# Minibinder substitutions against an Actinomycetes PRC-barrel protein

The target was a PRC-barrel domain-containing protein from Actinomycetes, and the sequence used may represent just one domain of it. Its binding site combined a patch of β-strands with the loops around them.

Target sequence: MLFSEATGRTVISTSTAETVGTVAGLLIDAATARIVAVQLKKTSGNGDTLHWPDLTSFGADRVTVPNADVVTTATGTAADLGTKSTELLGKRLLTDAGTEIGTVDDIDFDPASGVVIALRTRDGAVDGDRLIGCGSYAVIVKHS

Starting binder, a helical minibinder of 85 residues: SITEEELVEIIKDLFQKEREKFKSLEFRKKFIKFVKEFGKENPDSREPVEKFLEKAKGDDEQDFISALAELLVAVKKIAEAKAAQ

On the target, the strands contributed R92, L94, T95, I132, G133, C134, G135, A138 and I140, while the loops contributed K84, D96 through E100, S136 and Y137. The binder faced them mainly with helices 1 and 4.

All structures and outcomes here were computed, and none was measured in an experiment. Each trial made one substitution in the template, meaning the best design up to that point, and was compared with it.

## Contacts with target K84, Y137 and G98

Trial 1 introduced D60→V, which was predicted to bind more weakly. In a binder loop, D60 had rested against target K84 and formed a salt bridge with it. Valine cannot pair with a lysine's charge, a likely reason for the decline, although the variant could not be placed on the target with confidence. The template kept D60.

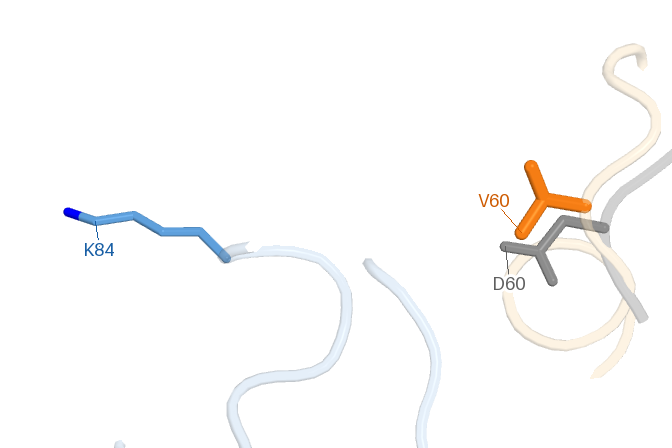
D60→V beside target K84, with the old side chain in gray, the new one in orange and target residues in blue. Dashes in these pictures mark polar contacts in a single prediction; the text counts only contacts that most of the models share.

Trial 2, K55→Y in helix 3, ranked worse and was dropped. K55 had lain against target Y137 and hydrogen-bonded to it through the binder's backbone. Tyrosine has the same backbone atoms, so the trouble may have been fitting a rigid ring where a flexible chain had been. No reliable complex emerged to check this.

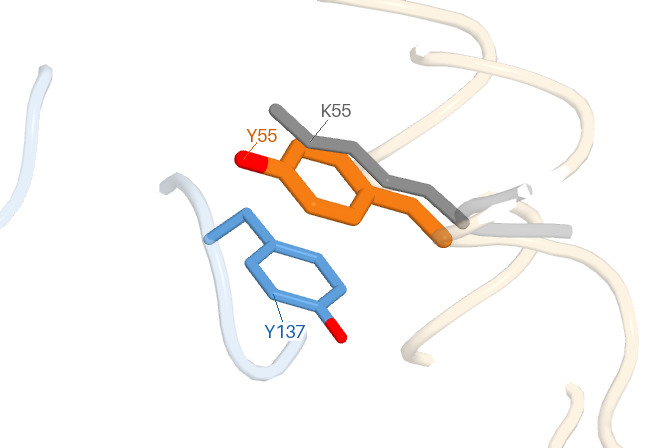
K55→Y shown with target Y137.

In trial 3, L72→Y was expected to reduce affinity sharply. L72, on helix 4, had touched target G98. Because glycine has no side chain, the binder came close to the target's main chain here, perhaps too close for an aromatic ring. The variant's binding mode was uncertain, and the template stayed as it was.

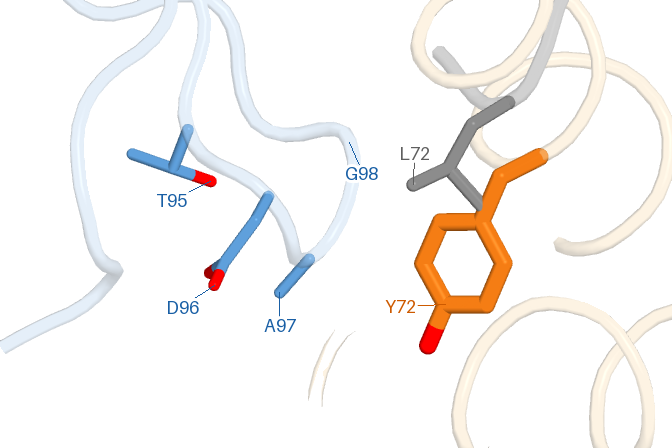
L72→Y next to target T95, D96, A97 and G98.

## Helix 1

With Q16→E in trial 4, predicted binding was reduced. Binder Q16 had sat against target D96 and hydrogen-bonded to its backbone. Glutamate has nearly the same shape, but it lacks the amide's hydrogen-bond donor and would bring a negative charge up to an aspartate. Either could have contributed, as the model settled on no clear arrangement.

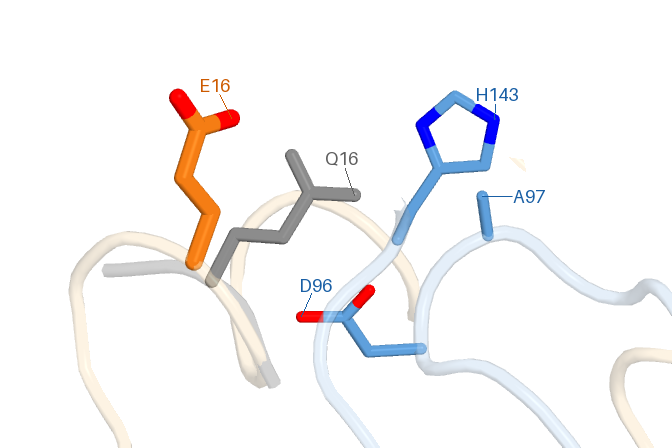
Q16→E with target D96, A97 and H143.

Trial 5 tested Q16→S, which was also predicted to bind worse than the template. Serine is neutral and can donate a hydrogen bond, but it was probably too short to reach D96 as glutamine had. Its position on the target remained unresolved.

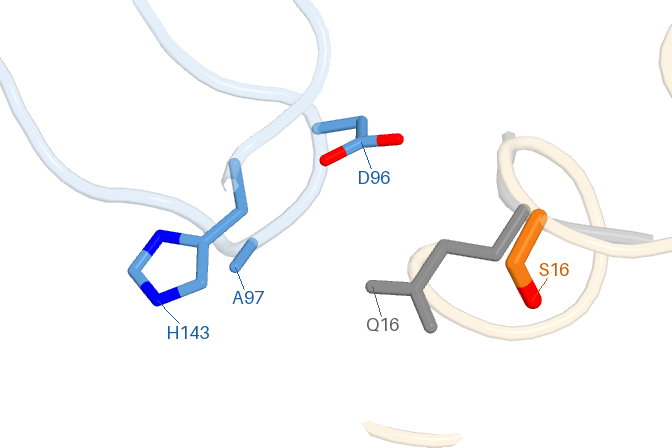
Q16→S near target D96, A97 and H143.

Q16→G, in trial 6, ranked worse as well, again without a dependable binding mode. Glycine removes the side chain that had met D96 and tends to loosen a helix. Together, these variants suggested that both the reach and the chemistry of glutamine mattered, and Q16 was retained.

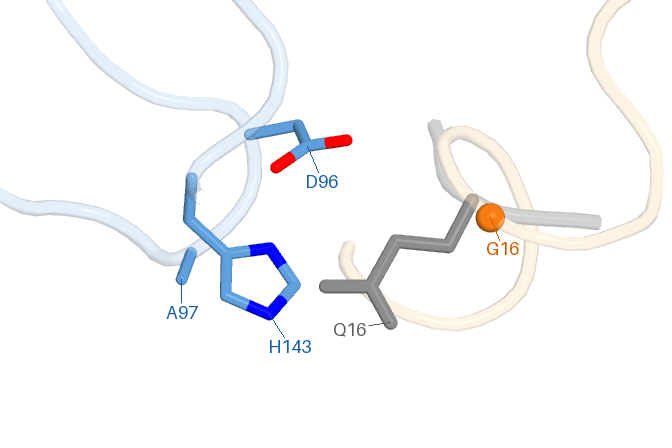
Q16→G alongside target D96, A97 and H143.

Trial 7 made F22→L, and the variant was predicted to bind much more tightly. Neither the phenylalanine nor the leucine had any persistent contact with the target, so the contacts did not explain the gain. Leucine, which is smaller and favors helices, may have suited the binder's own fold and helped position the interface. The L22 design became the template.

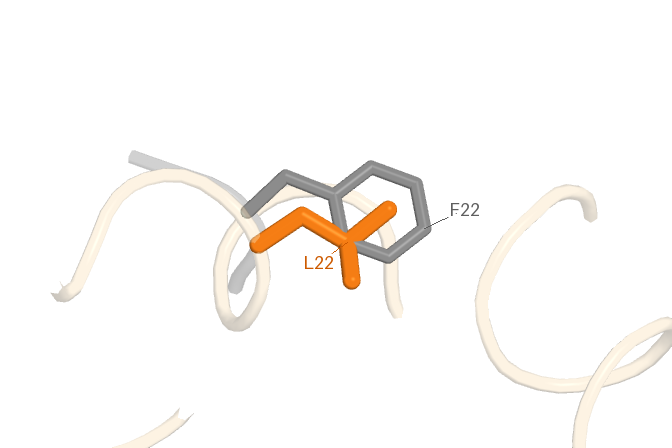
F22→L, with no target residue near enough to be drawn.

## Helix 4

For D63→M in trial 8, predicted binding was greatly reduced. Binder D63 had hydrogen-bonded to both the backbone and the side chain of target S136 while touching Y137. A short carboxylate is well suited to accepting bonds from a loop's amide and hydroxyl groups, and methionine presumably could not take over that role. The variant gave no trustworthy complex and was set aside.

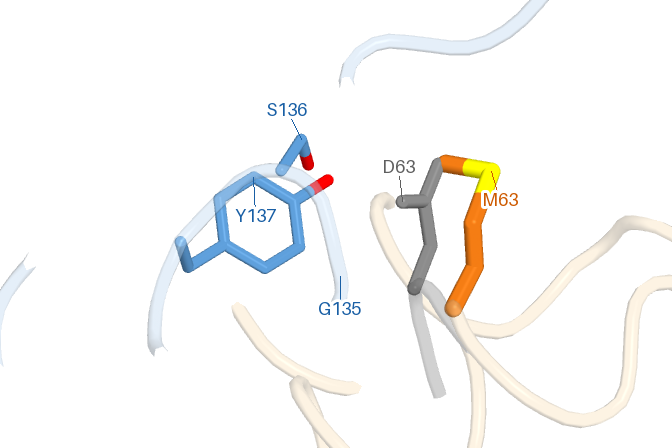
D63→M with target G135, S136 and Y137.

Trial 9, A67→W, ranked far worse. Binder A67 had sat against target Y137. The tryptophan kept that contact and added a hydrogen bond to target S136, and binder E70 gained a hydrogen bond to Y137. However, binder K55 lost both its backbone bond and its packing with Y137, and binder D63 also lost touch with that residue. The large indole appeared to disrupt the fit around the tyrosine, at a cost the new bonds did not repay. A67 stayed.

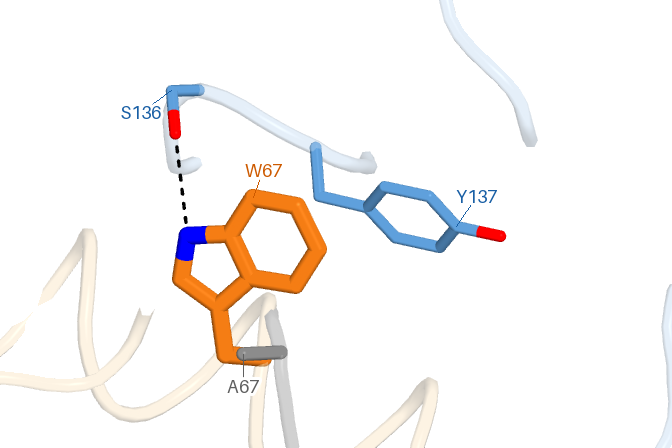
A67→W beside target S136 and Y137.

The charge reversal K76→E in trial 10 was expected to reduce affinity substantially and was not kept. In this template, binder K76 had lain against target G98. That loop carries the acidic D96 and E100 as well as backbone carbonyls, surroundings that plausibly suited lysine better than glutamate. This remained an inference, since the variant had no well-defined placement.

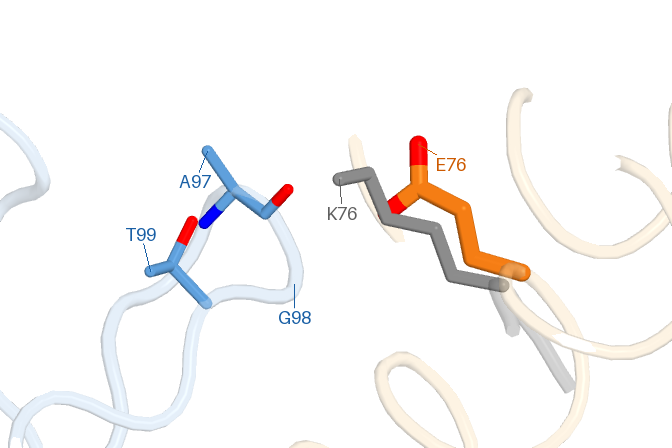
K76→E near target A97, G98 and T99.

In trial 11, S66→V was predicted to bind far more weakly. Binder S66 had nestled among target G135, Y137 and A138 and hydrogen-bonded to the backbone of Y137. Valine lacks the hydroxyl and adds a branch in what looked like a tight space. With no convincing complex, lost bonding could not be separated from crowding. The template kept S66.

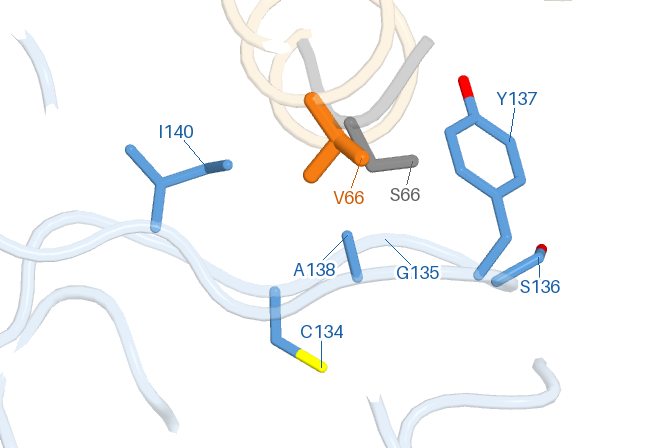
S66→V among target C134, G135, S136, Y137, A138 and I140.

Trial 12 introduced A83→K, and predicted binding was essentially unchanged. Position 83 lay near the binder's C-terminus, where neither alanine nor lysine engaged the target consistently. The added charge seemed to be tolerated without offering anything, so it was not carried forward.

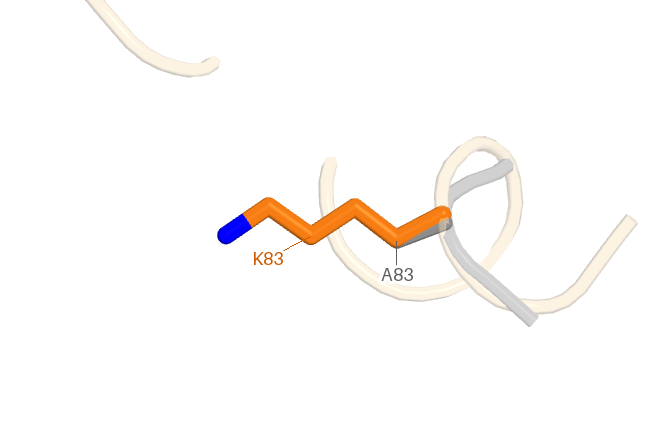
A83→K, with no target residue within drawing range.

## Helices 1 and 4 along the R92–G98 stretch

Trial 13 returned to helix 1 with Q16→K, which was predicted to bind much worse. Lysine still touched target D96, but glutamine's hydrogen bond to the D96 backbone was gone and no salt bridge replaced it. An opposite charge nearby was evidently not enough. As with glutamate, serine and glycine, the result pointed to a preference for a neutral amide of this length, and Q16 remained.

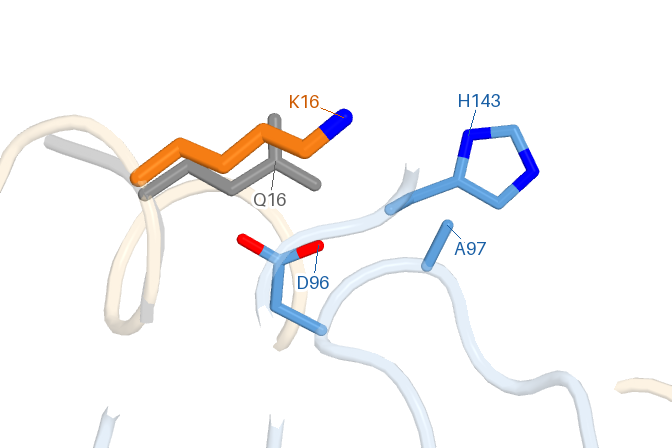
Q16→K with target D96, A97 and H143.

After E70→N in trial 14, predicted binding was strongly reduced. Binder E70 had formed a salt bridge with target R92 and leaned against L94 and Y137. Asparagine is uncharged and shorter, so it would forfeit the ion pair and probably some of the packing. The model was unsure how this variant docked, and E70 was kept.

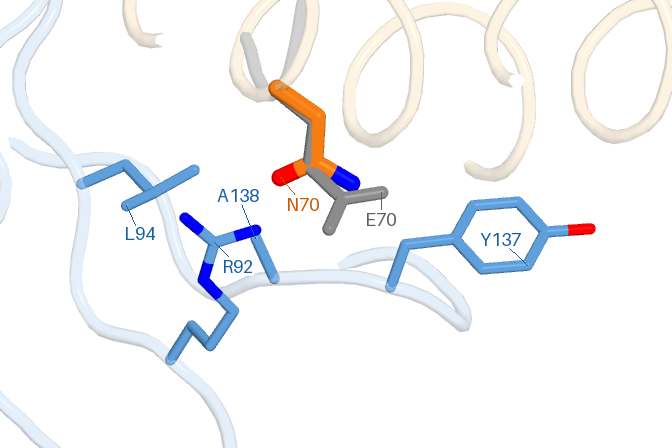
E70→N, with the variant overlaid on the earlier design's pose, beside target R92, L94, Y137 and A138.

Trial 15 made L72→Q, which was expected to enhance affinity. In the template, L72 had touched target A97 and G98. Glutamine preserved those contacts and added a hydrogen bond to the G98 backbone. Meanwhile, binder Q16 shifted its hydrogen bond from the backbone of target D96 to the side chain. Tyrosine at position 72 had also offered a polar group, so the advantage probably lay in a slim, flexible side chain able to reach the main chain without crowding it. Q72 joined L22 in the template.

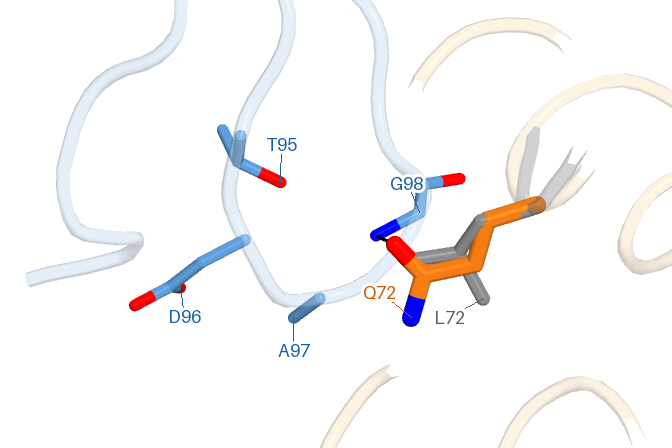
L72→Q next to target T95, D96, A97 and G98.

With E18→K in trial 16, the design ranked better and became the template. This helix 1 position made no lasting target contact before or after, so the contacts gave no explanation. A change in the charge balance within the binder, or between it and the acidic target, was one possibility.

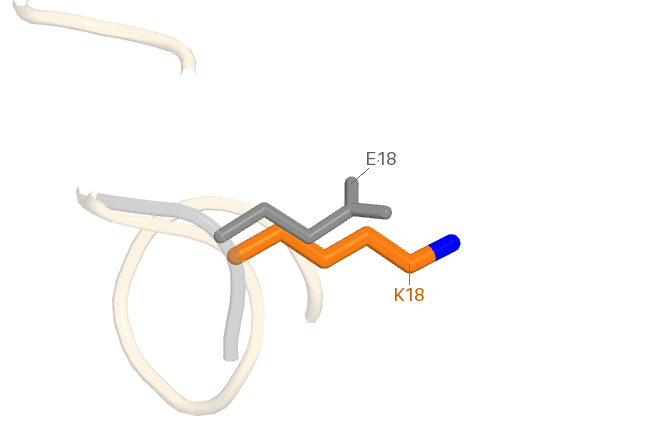
E18→K, with no target residue close enough to appear.

## The assembled interface

The best design overall carried E18→K/F22→L/L72→Q. It was predicted to bind far better than the starting binder, and its interface was modelled with confidence.

Final sequence: SITEEELVEIIKDLFQKKREKLKSLEFRKKFIKFVKEFGKENPDSREPVEKFLEKAKGDDEQDFISALAELQVAVKKIAEAKAAQ

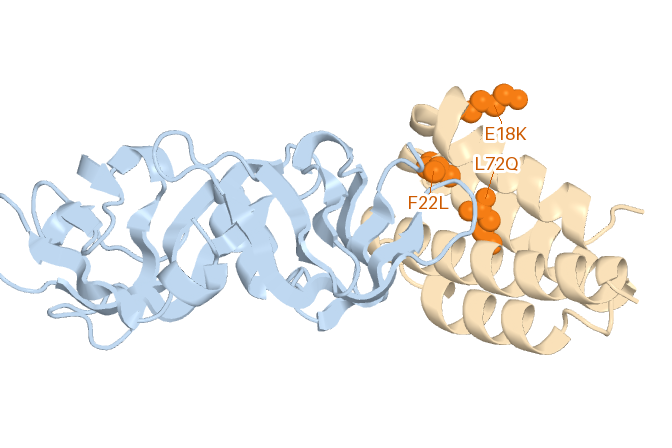
The whole final complex, with the target in pale blue, the binder in pale orange and the side chains that differ from the start as orange spheres.

## What the target wants from a binder

The predictions favored short side chains at the target's G135–A138 turn: a carboxylate at binder position 63 for S136, serine at 66 for the Y137 backbone, and alanine at 67 to leave Y137 room against K55. They also favored acids at binder positions 60 and 70, opposite target K84 and R92.

Along the target's D96–G98 loop, they favored glutamine at binder positions 16 and 72, both able to make hydrogen bonds, and lysine over glutamate at 76. Binder I65, A69 and V73 covered the hydrophobic patch of target I140 and L94, while K12, F15, R19 and Q62 added further contacts, though none of these was varied. Away from the interface, the predictions preferred leucine at 22 and lysine at 18.

The changes they disfavored were aromatic rings at 55, 67 or 72, hydrophobic replacements at 60, 63 or 66, loss of the acid at 70, and a charged or shortened side chain at 16. An extra hydrogen bond accompanied better predicted binding when the surrounding packing survived, but not when that packing was lost.